Shaping a nanobody interface against a putative ovule protein

The target is a putative ovule protein, or possibly one domain of it. The site considered here is largely helical, with contributions from strands and loops, and mixes nonpolar side chains with charges of both signs. The binder is a nanobody (VHH), numbered sequentially along its chain, as is the target. All structures, and every gain, loss or tie in binding, are computed rather than measured.

Target sequence: MEKDVQEGFDITYAKHKGQYALRKLYHESPRLLCVLYTSPSCGPCRTLKPILSKVIDEFDQHVHFVEIDITEDPEIAEAAEIMGTPCVQFFKNKEMLRTISGVKMKREYRELIGANK

Starting nanobody: DVQLVESGGGLVQAGGSLRVSCAASGRTFILKTVGWFRQAPGKEREFVAAINWISGSTYYADSVKGRFTISRDSAKNTVYLQMNSLKPEDTAVYYCAADDSDFGKHPKLLILADYWGQGTQVTVSS

Predicted structure:
Amino acid sequence: MEKDVQEGFDITYAKHKGQYALRKLYHESPRLLCVLYTSPSCGPCRTLKPILSKVIDEFDQHVHFVEIDITEDPEIAEAAEIMGTPCVQFFKNKEMLRTISGVKMKREYRELIGANK
Amino acid sequence: DVQLVESGGGLVQAGGSLRVSCAASGRTFILKTVGWFRQAPGKEREFVAAINWISGSTYYADSVKGRFTISRDSAKNTVYLQMNSLKPEDTAVYYCAADDSDFGKHPKLLILADYWGQGTQVTVSS
């Protein structure tokens, strides 16, 4: 009997990392899905990640969040047509709602998330 | 729950034509997008073409526009990729992918698909 090799995945958690979680959440999540694309060399990503993480917390489990490192998952980054990092994409019900490149003000993320949760 | 089987790959000379097929079985009524990716040795998979099952809209990578045609036979639950004017750079394993999502203007997102075939080799000799 084989077990699922992604033992850490639990859809009830709001925050996730990596391609496996992205695929599961895209297909199975009933929540707004926020995807953050980063890379190890991205200075602005260090600024955006904690800001966005705190905004996600404000919505009390109503939003799924996943971080994708574009150097670990280059096929995903290419498919999303990522021109640079940071980049944030929003999905709901398997539809891509919005792509935001670069770092925006915290209230812009809060307003977008609040309108689509 | 959905199985995809590719066929029709082979060896062809540059300038020639080849048609590959993707036969879907199982719960095929859920599918909204079916398409093709390809992977050459040492390279990442790249999008080739997709067809929206509901609207009939087709999408192509720039590198194959005008040479490749994707089509569907709904009675057979089969998607075809007709490849004309083949070039050595078209040499790759061609993978069928299918999903219950409509990707709209973003067909490359089919890379997120739940269902994948095992691939069929296409080799174009000069």

The starting binder engages mainly through CDR3. Its L109 rests against target A80 and F91, I111 against target A79, and L112 against target L22 and Y26. Binder D100 forms a salt bridge with target K94, and binder K108 another with target E78. From the framework, E44 and R45 meet target E75. Each step mutates the working design, the best found so far, and is judged against it.

Predicted affinity after L109I+A113H stands far below that of the starting design. Both positions lie in CDR3, where L109 contacts target A80 and F91 and A113 only grazes target R23 and H27. The variant has no reliable pose, so its contacts cannot show which mutation is responsible. Both are discarded.

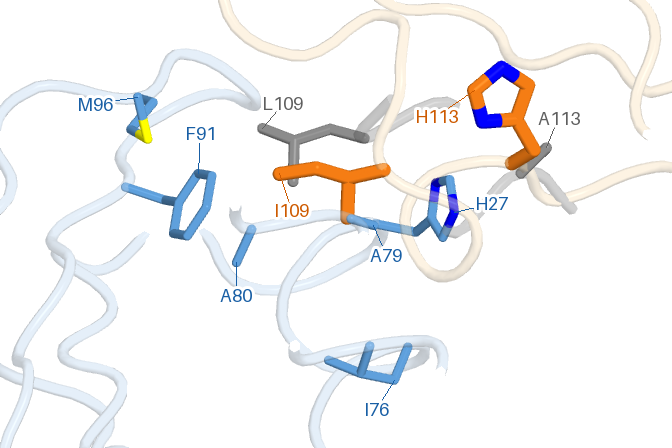
L109I+A113H overlaid on the earlier pose near target H27, A80 and F91, with old side chains gray, new ones orange and target residues blue. In every panel, a dashed line is a polar contact in that particular model; a bond that most other predictions lack is treated as absent in the text.

Per the model, L109I alone probably impairs recognition of the target, and again no dependable pose emerges. Isoleucine is as hydrophobic as leucine but branches closer to the backbone, so the surface at target A80 and F91 seems to select for shape. The milder loss suggests that A113H added harm of its own. Leucine stays.

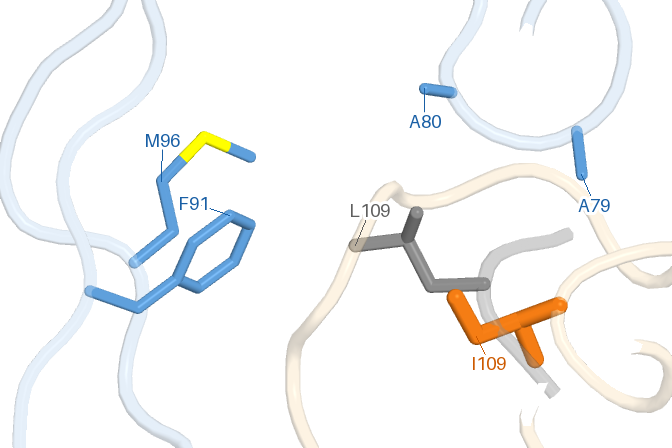
L109I beside target A79, A80, F91 and M96.

Carrying F103V, the binder is greatly improved in predicted binding. The phenylalanine in CDR3 lies against target Y26, whereas the valine makes no lasting contact. The contacts do not explain this gain, though a smaller residue may let the loop settle more easily. F103V enters the working design.

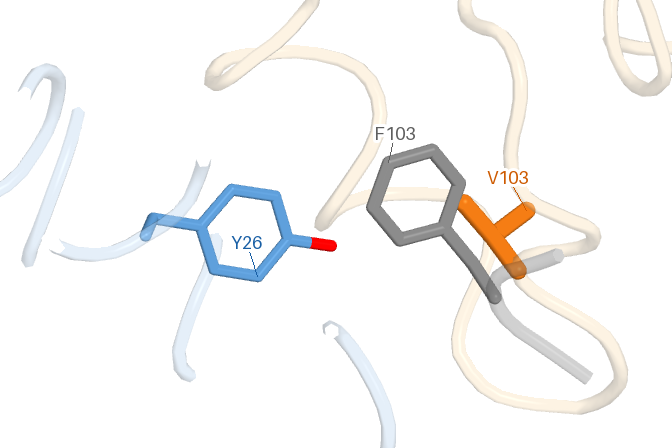
F103V beside target Y26.

Once S101I+H106Y+K108R is introduced into CDR3, the binder is expected to bind much more loosely. Originally S101 touches target K94, H106 touches target M96, and K108 pairs with target E78 while lying along A79 and E81. All three replacements are bulkier, so crowding is plausible even though arginine keeps the charge. No pose is firm enough to test this, and the set is dropped.

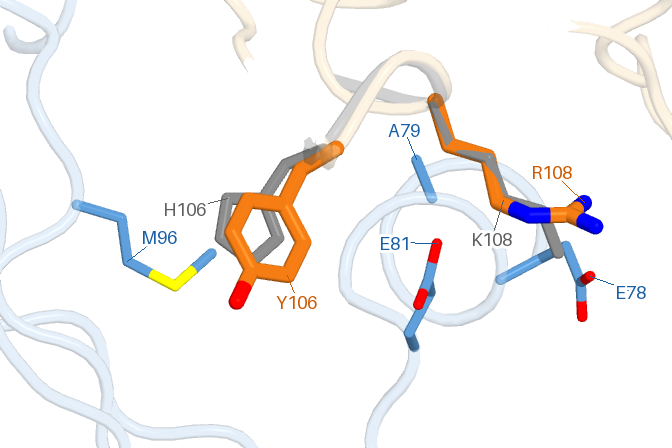
H106Y and K108R overlaid on the earlier pose near target E78, A79, E81 and M96.

With K108N+L109M+L112D, the binder may well bind far less avidly, and the model cannot place it with confidence. The set removes the charge facing target E78, reshapes the side chain now on target F91 and M96, and puts a carboxylate where leucine covered target L22 and Y26. Burying that charge would be costly, but any of the three could contribute. None is kept.

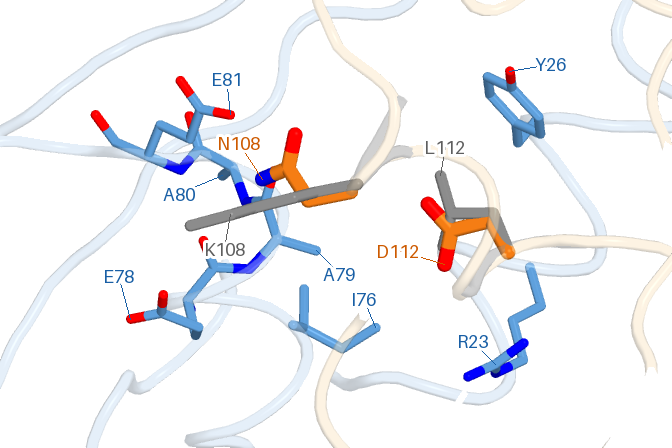
L112D and K108N overlaid on the earlier pose near target R23, Y26, E78 and A79.

If T33S+S101A goes ahead, the working design is predicted to be outperformed. Position 33, in CDR1, has no stable target contact with either residue. A101 keeps the contact with target K94 and adds target Y26. Binder D99 trades its salt bridge with target K94 for a hydrogen bond to target H27, which loses its hydrogen bonds to binder L112 and D114. The gain cannot be assigned to either mutation, and both are carried forward.

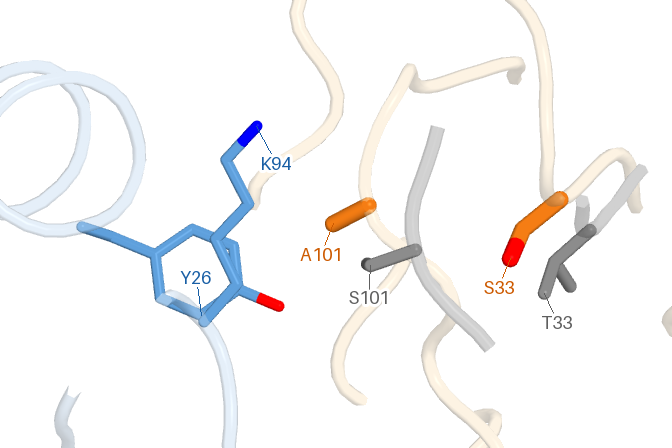
S101A and T33S, with target Y26 and K94.

Computed affinity after A101I+K108D falls far below that of the working design. Isoleucine adds bulk where alanine fits against target Y26 and K94, and aspartate reverses the charge that pairs with target E78. Repulsion from target E78 and E81 is a likely cause, although the variant lacks a trustworthy pose and neither mutation is isolated. The pair is rejected.

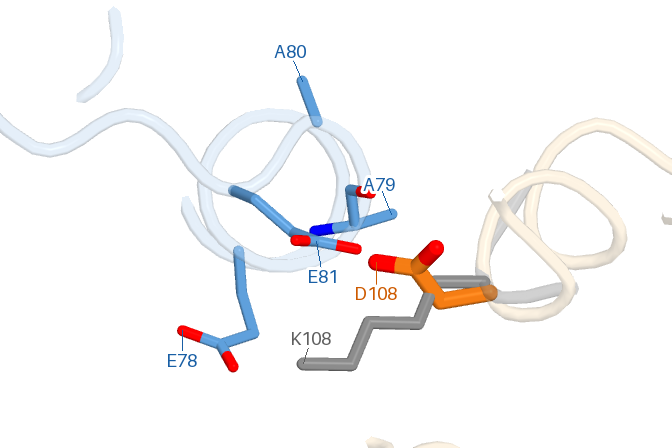
K108D overlaid on the earlier pose near target E78, A79, A80 and E81.

According to the model, A101F+D114F probably weakens recognition. F101 touches the same target residues as alanine, Y26 and K94, while F114, late in CDR3, extends that position's reach from target H27 to R23 and K24. Meanwhile binder L109 loses target F91. The rings may gain peripheral contact at the expense of the central fit, and neither is retained.

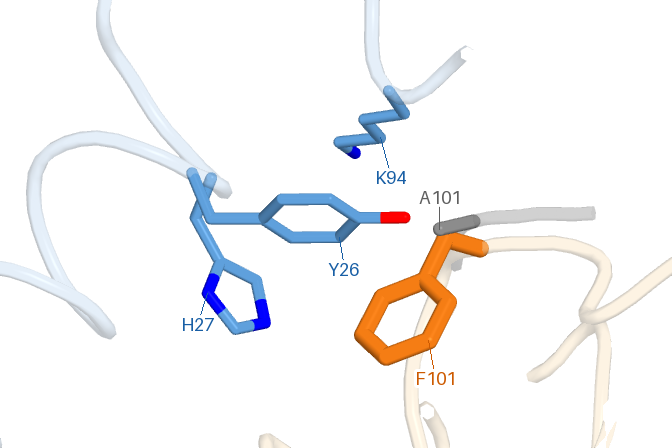
A101F beside target Y26, H27 and K94.

Carrying H106Y, the binder is impaired in predicted binding. Tyrosine lies against target M96 just as histidine does, so the contacts offer no explanation; the smaller ring may simply fit better. This mutation could account for part of the loss with S101I+H106Y+K108R. Histidine remains.

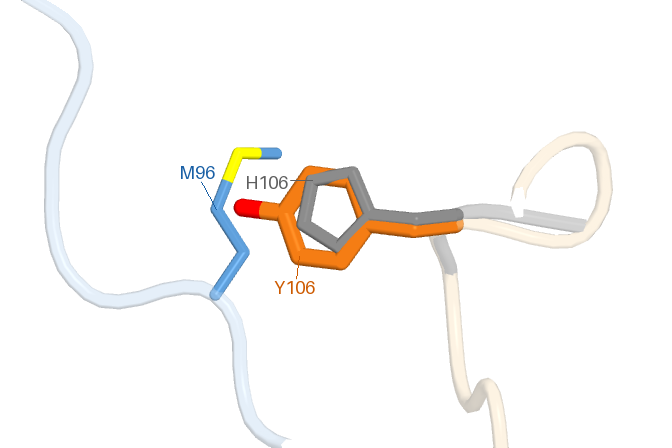
H106Y beside target M96.

Once D99N is made, the modelled binder holds the target more loosely. In CDR3, D99 touches and hydrogen-bonds to target H27, whereas N99 bonds to target Y26. Binder L112 regains its backbone bond to target H27, but A101 loses target Y26. Because the two side chains are nearly the same size, the result suggests that the negative charge is useful near target H27 and K94. Aspartate is kept.

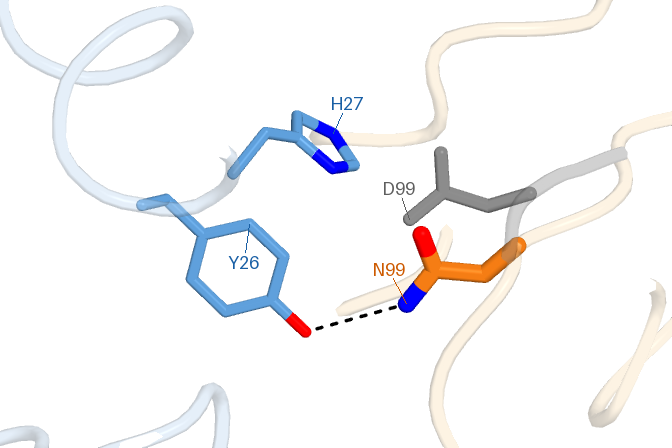
D99N beside target Y26 and H27.

With A101E+D102E+V103L, predicted binding is far less avid. All three CDR3 side chains grow without gaining contacts. E101 touches target K94 but forms no salt bridge and loses target Y26, while positions 102 and 103 lose their faint contacts with target K94 and Y26, respectively. Binder D99 pairs with target K94 again, but binder K108 loses target E81 and I111 loses target E75. This stretch may tolerate bulk poorly, and the set is discarded.

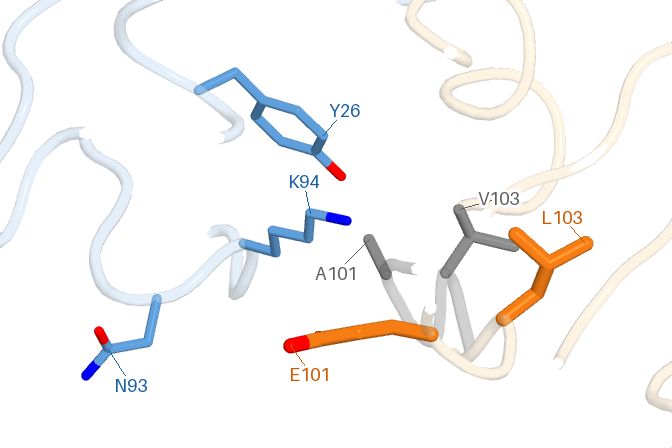
A101E and V103L near target Y26, N93 and K94.

If V103Q+K105E+K108G goes ahead, the working design is expected to remain much the better binder. Position 103 still only brushes target Y26, and position 105, also in CDR3, has no persistent contact before or after. G108 gives up the salt bridge to target E78 and most of the lysine's packing, and framework E46 now lies close to that same acidic residue. Losing two positive charges near an acidic surface probably contributes. None of the three is adopted.

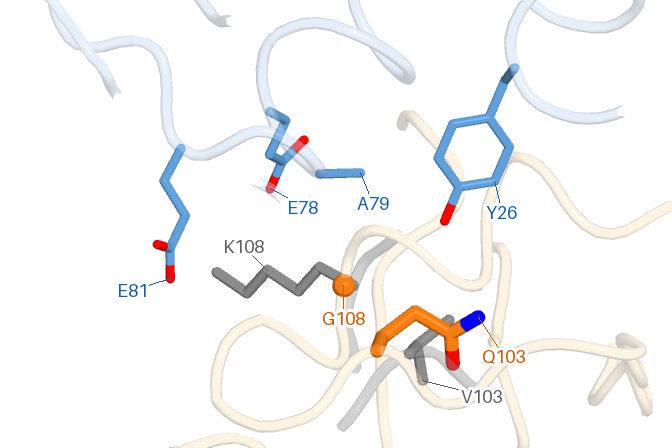
K108G and V103Q near target Y26, E78, A79 and E81.

Predicted affinity after A101S+D102P+D114R stands above that of the working design. The restored S101 touches target K94 but not Y26, and P102 makes no steady contact. R114 keeps the contact with target H27, despite bringing a like charge near target K94. Binder D99 switches from target H27 to a salt bridge with K94, and binder L112 recovers its backbone bond to target H27. Both shifts also accompanied A101E+D102E+V103L, so they cannot alone explain the gain. Proline may stiffen the loop usefully, but its effect is not isolated. All three are carried forward.

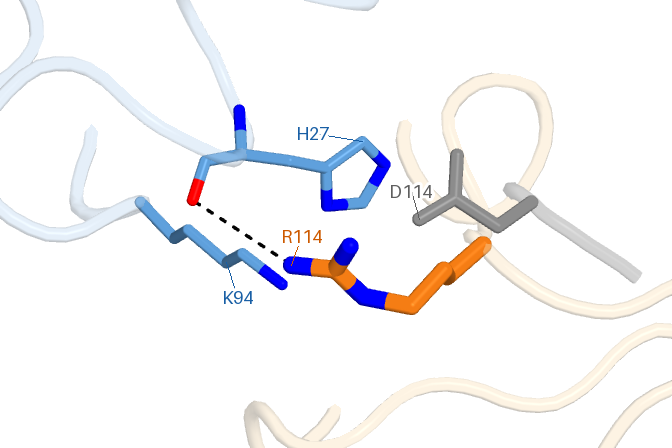
D114R beside target H27 and K94.

Per the model, K108I+A113Q probably impairs recognition. I108 contacts target A79, A80 and F91 and makes a backbone hydrogen bond with A79, but the salt bridge to target E78 is gone. Q113, like alanine, only skims target R23 and H27. Binder H106 gains target A80 and E81, while S101 loses target K94. The new contacts apparently fail to compensate for those lost, and the pair is dropped.

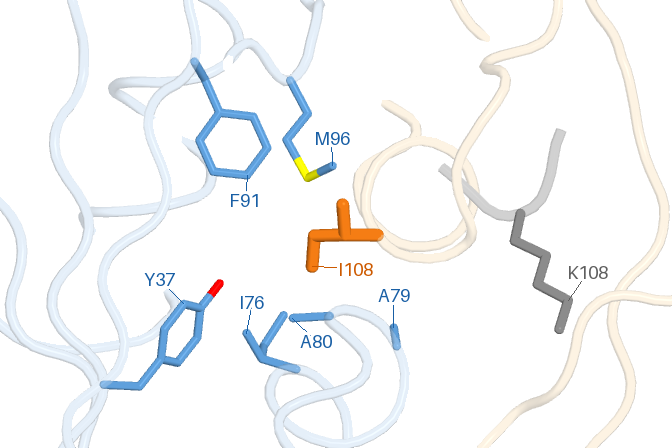
K108I near target I76, A79, A80 and F91, with the earlier binder overlaid on the new pose.

Carrying S101W+R114Q, the binder is weaker in computed binding. W101 keeps the contact with target K94 and adds a hydrogen bond to its backbone. Q114 removes the like charge near that lysine but all but loses target H27. Either the large ring or the diminished histidine contact could outweigh these apparent benefits. The working design is unchanged.

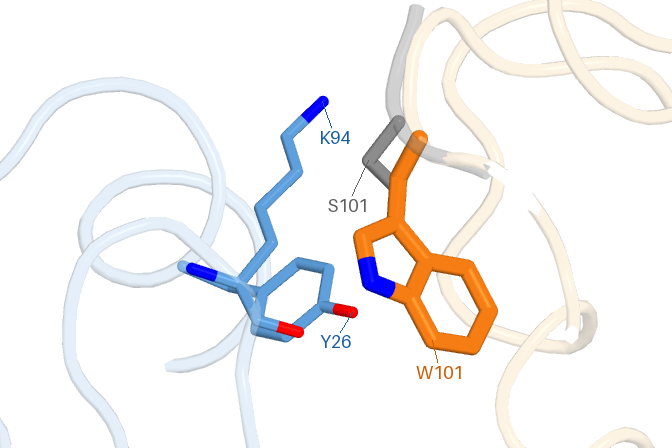
S101W beside target Y26 and K94.

Once D99V+D100N+R114F is introduced, the binder is predicted to bind far more loosely. Both CDR3 aspartates lose their salt bridges to target K94: V99 touches target H27 instead, and N100 has no stable partner. F114 spreads over target Y20, R23, K24 and H27. That broader contact seems a poor exchange for the two charge pairs, and the set is rejected.

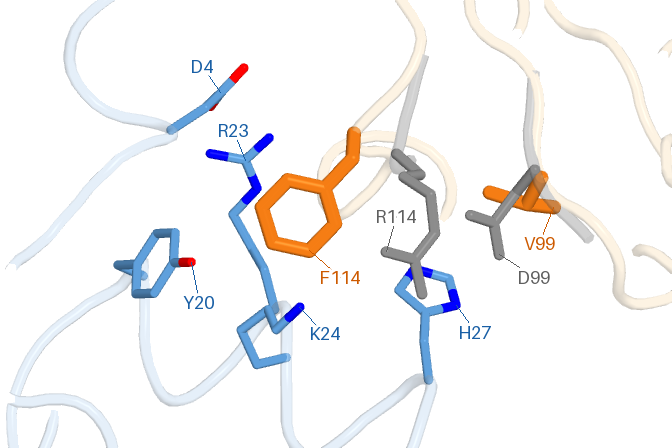
R114F and D99V near target Y20, R23, K24 and H27, with the earlier binder overlaid on the new pose.

With S101A, the model suggests that the binder may well bind much as before. Alanine and serine both rest against target K94, so the hydroxyl appears dispensable. This hints that T33S drove the earlier gain with T33S+S101A, and D102P or D114R the later one, although the surrounding loop differs between these comparisons. Serine stays.

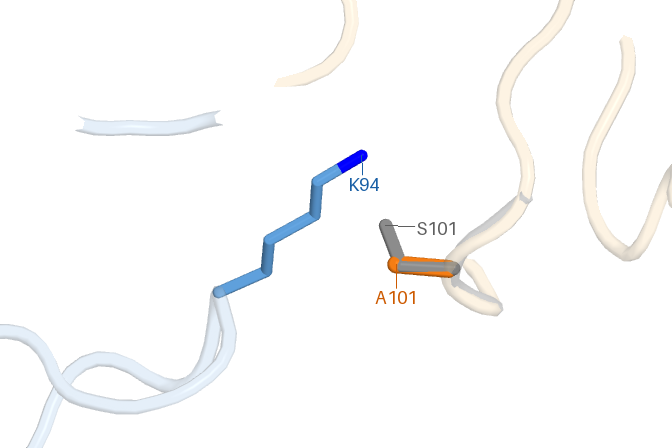
S101A beside target K94.

If S101R goes ahead, the working design is predicted to remain the better binder. Arginine keeps the contact with target K94 and adds a hydrogen bond to the backbone of target N93. It also puts a long, positive side chain beside a lysine. Since every variant with a large residue here fares worse, whatever its charge, size is the simpler inference. The mutation is discarded.

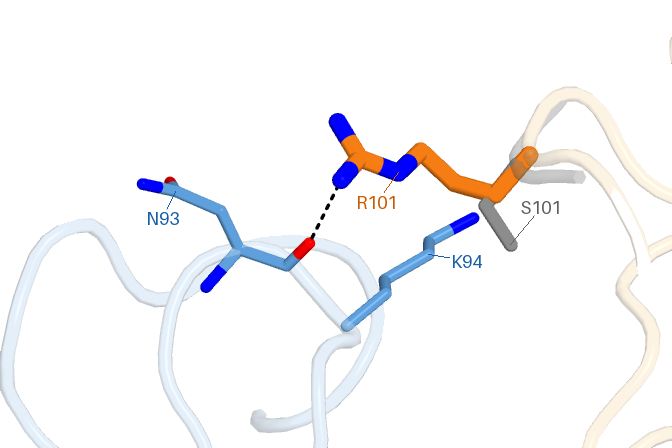
S101R beside target N93 and K94.

The best design overall carries T33S+D102P+F103V+D114R relative to the start. Its predicted binding is far better, and its interface is modelled with confidence.

Final nanobody: DVQLVESGGGLVQAGGSLRVSCAASGRTFILKSVGWFRQAPGKEREFVAAINWISGSTYYADSVKGRFTISRDSAKNTVYLQMNSLKPEDTAVYYCAADDSPVGKHPKLLILARYWGQGTQVTVSS

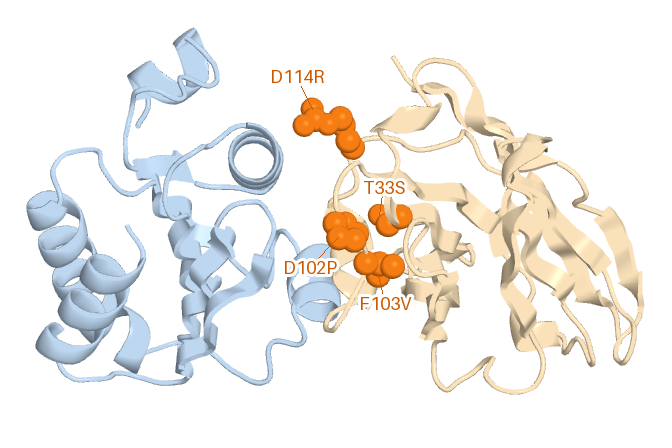
The final complex, with the target pale blue, the binder pale orange and side chains that differ from the start as orange spheres.

The predictions favor a hydrophobic CDR3 core, with binder L109 on target A80 and F91, I111 on target I76 and A79, and L112 on target L22, R23 and Y26. Backbone hydrogen bonds from the last two reach target R23 and H27. Shape appears to matter, since even isoleucine is a poor substitute at 109. Around this core, the favored designs keep complementary charges: binder D99 and D100 for target K94, binder K108 for target E78, and framework R45 for target E75. Every replacement of K108 accompanies a loss, though always alongside other mutations, and I111 and R45 are never varied.

Elsewhere the predictions favor modest side chains: serine or alanine at 101, valine at 103, and histidine rather than tyrosine at 106 against target M96. S33, P102 and R114 belong to improved combinations, but their separate contributions are unresolved. The changes to avoid are removing the paired charges, disturbing the leucines, enlarging position 101, and adding aromatic bulk merely to touch more of the target. The largest predicted gain in a single step comes from a mutation that gives up a contact.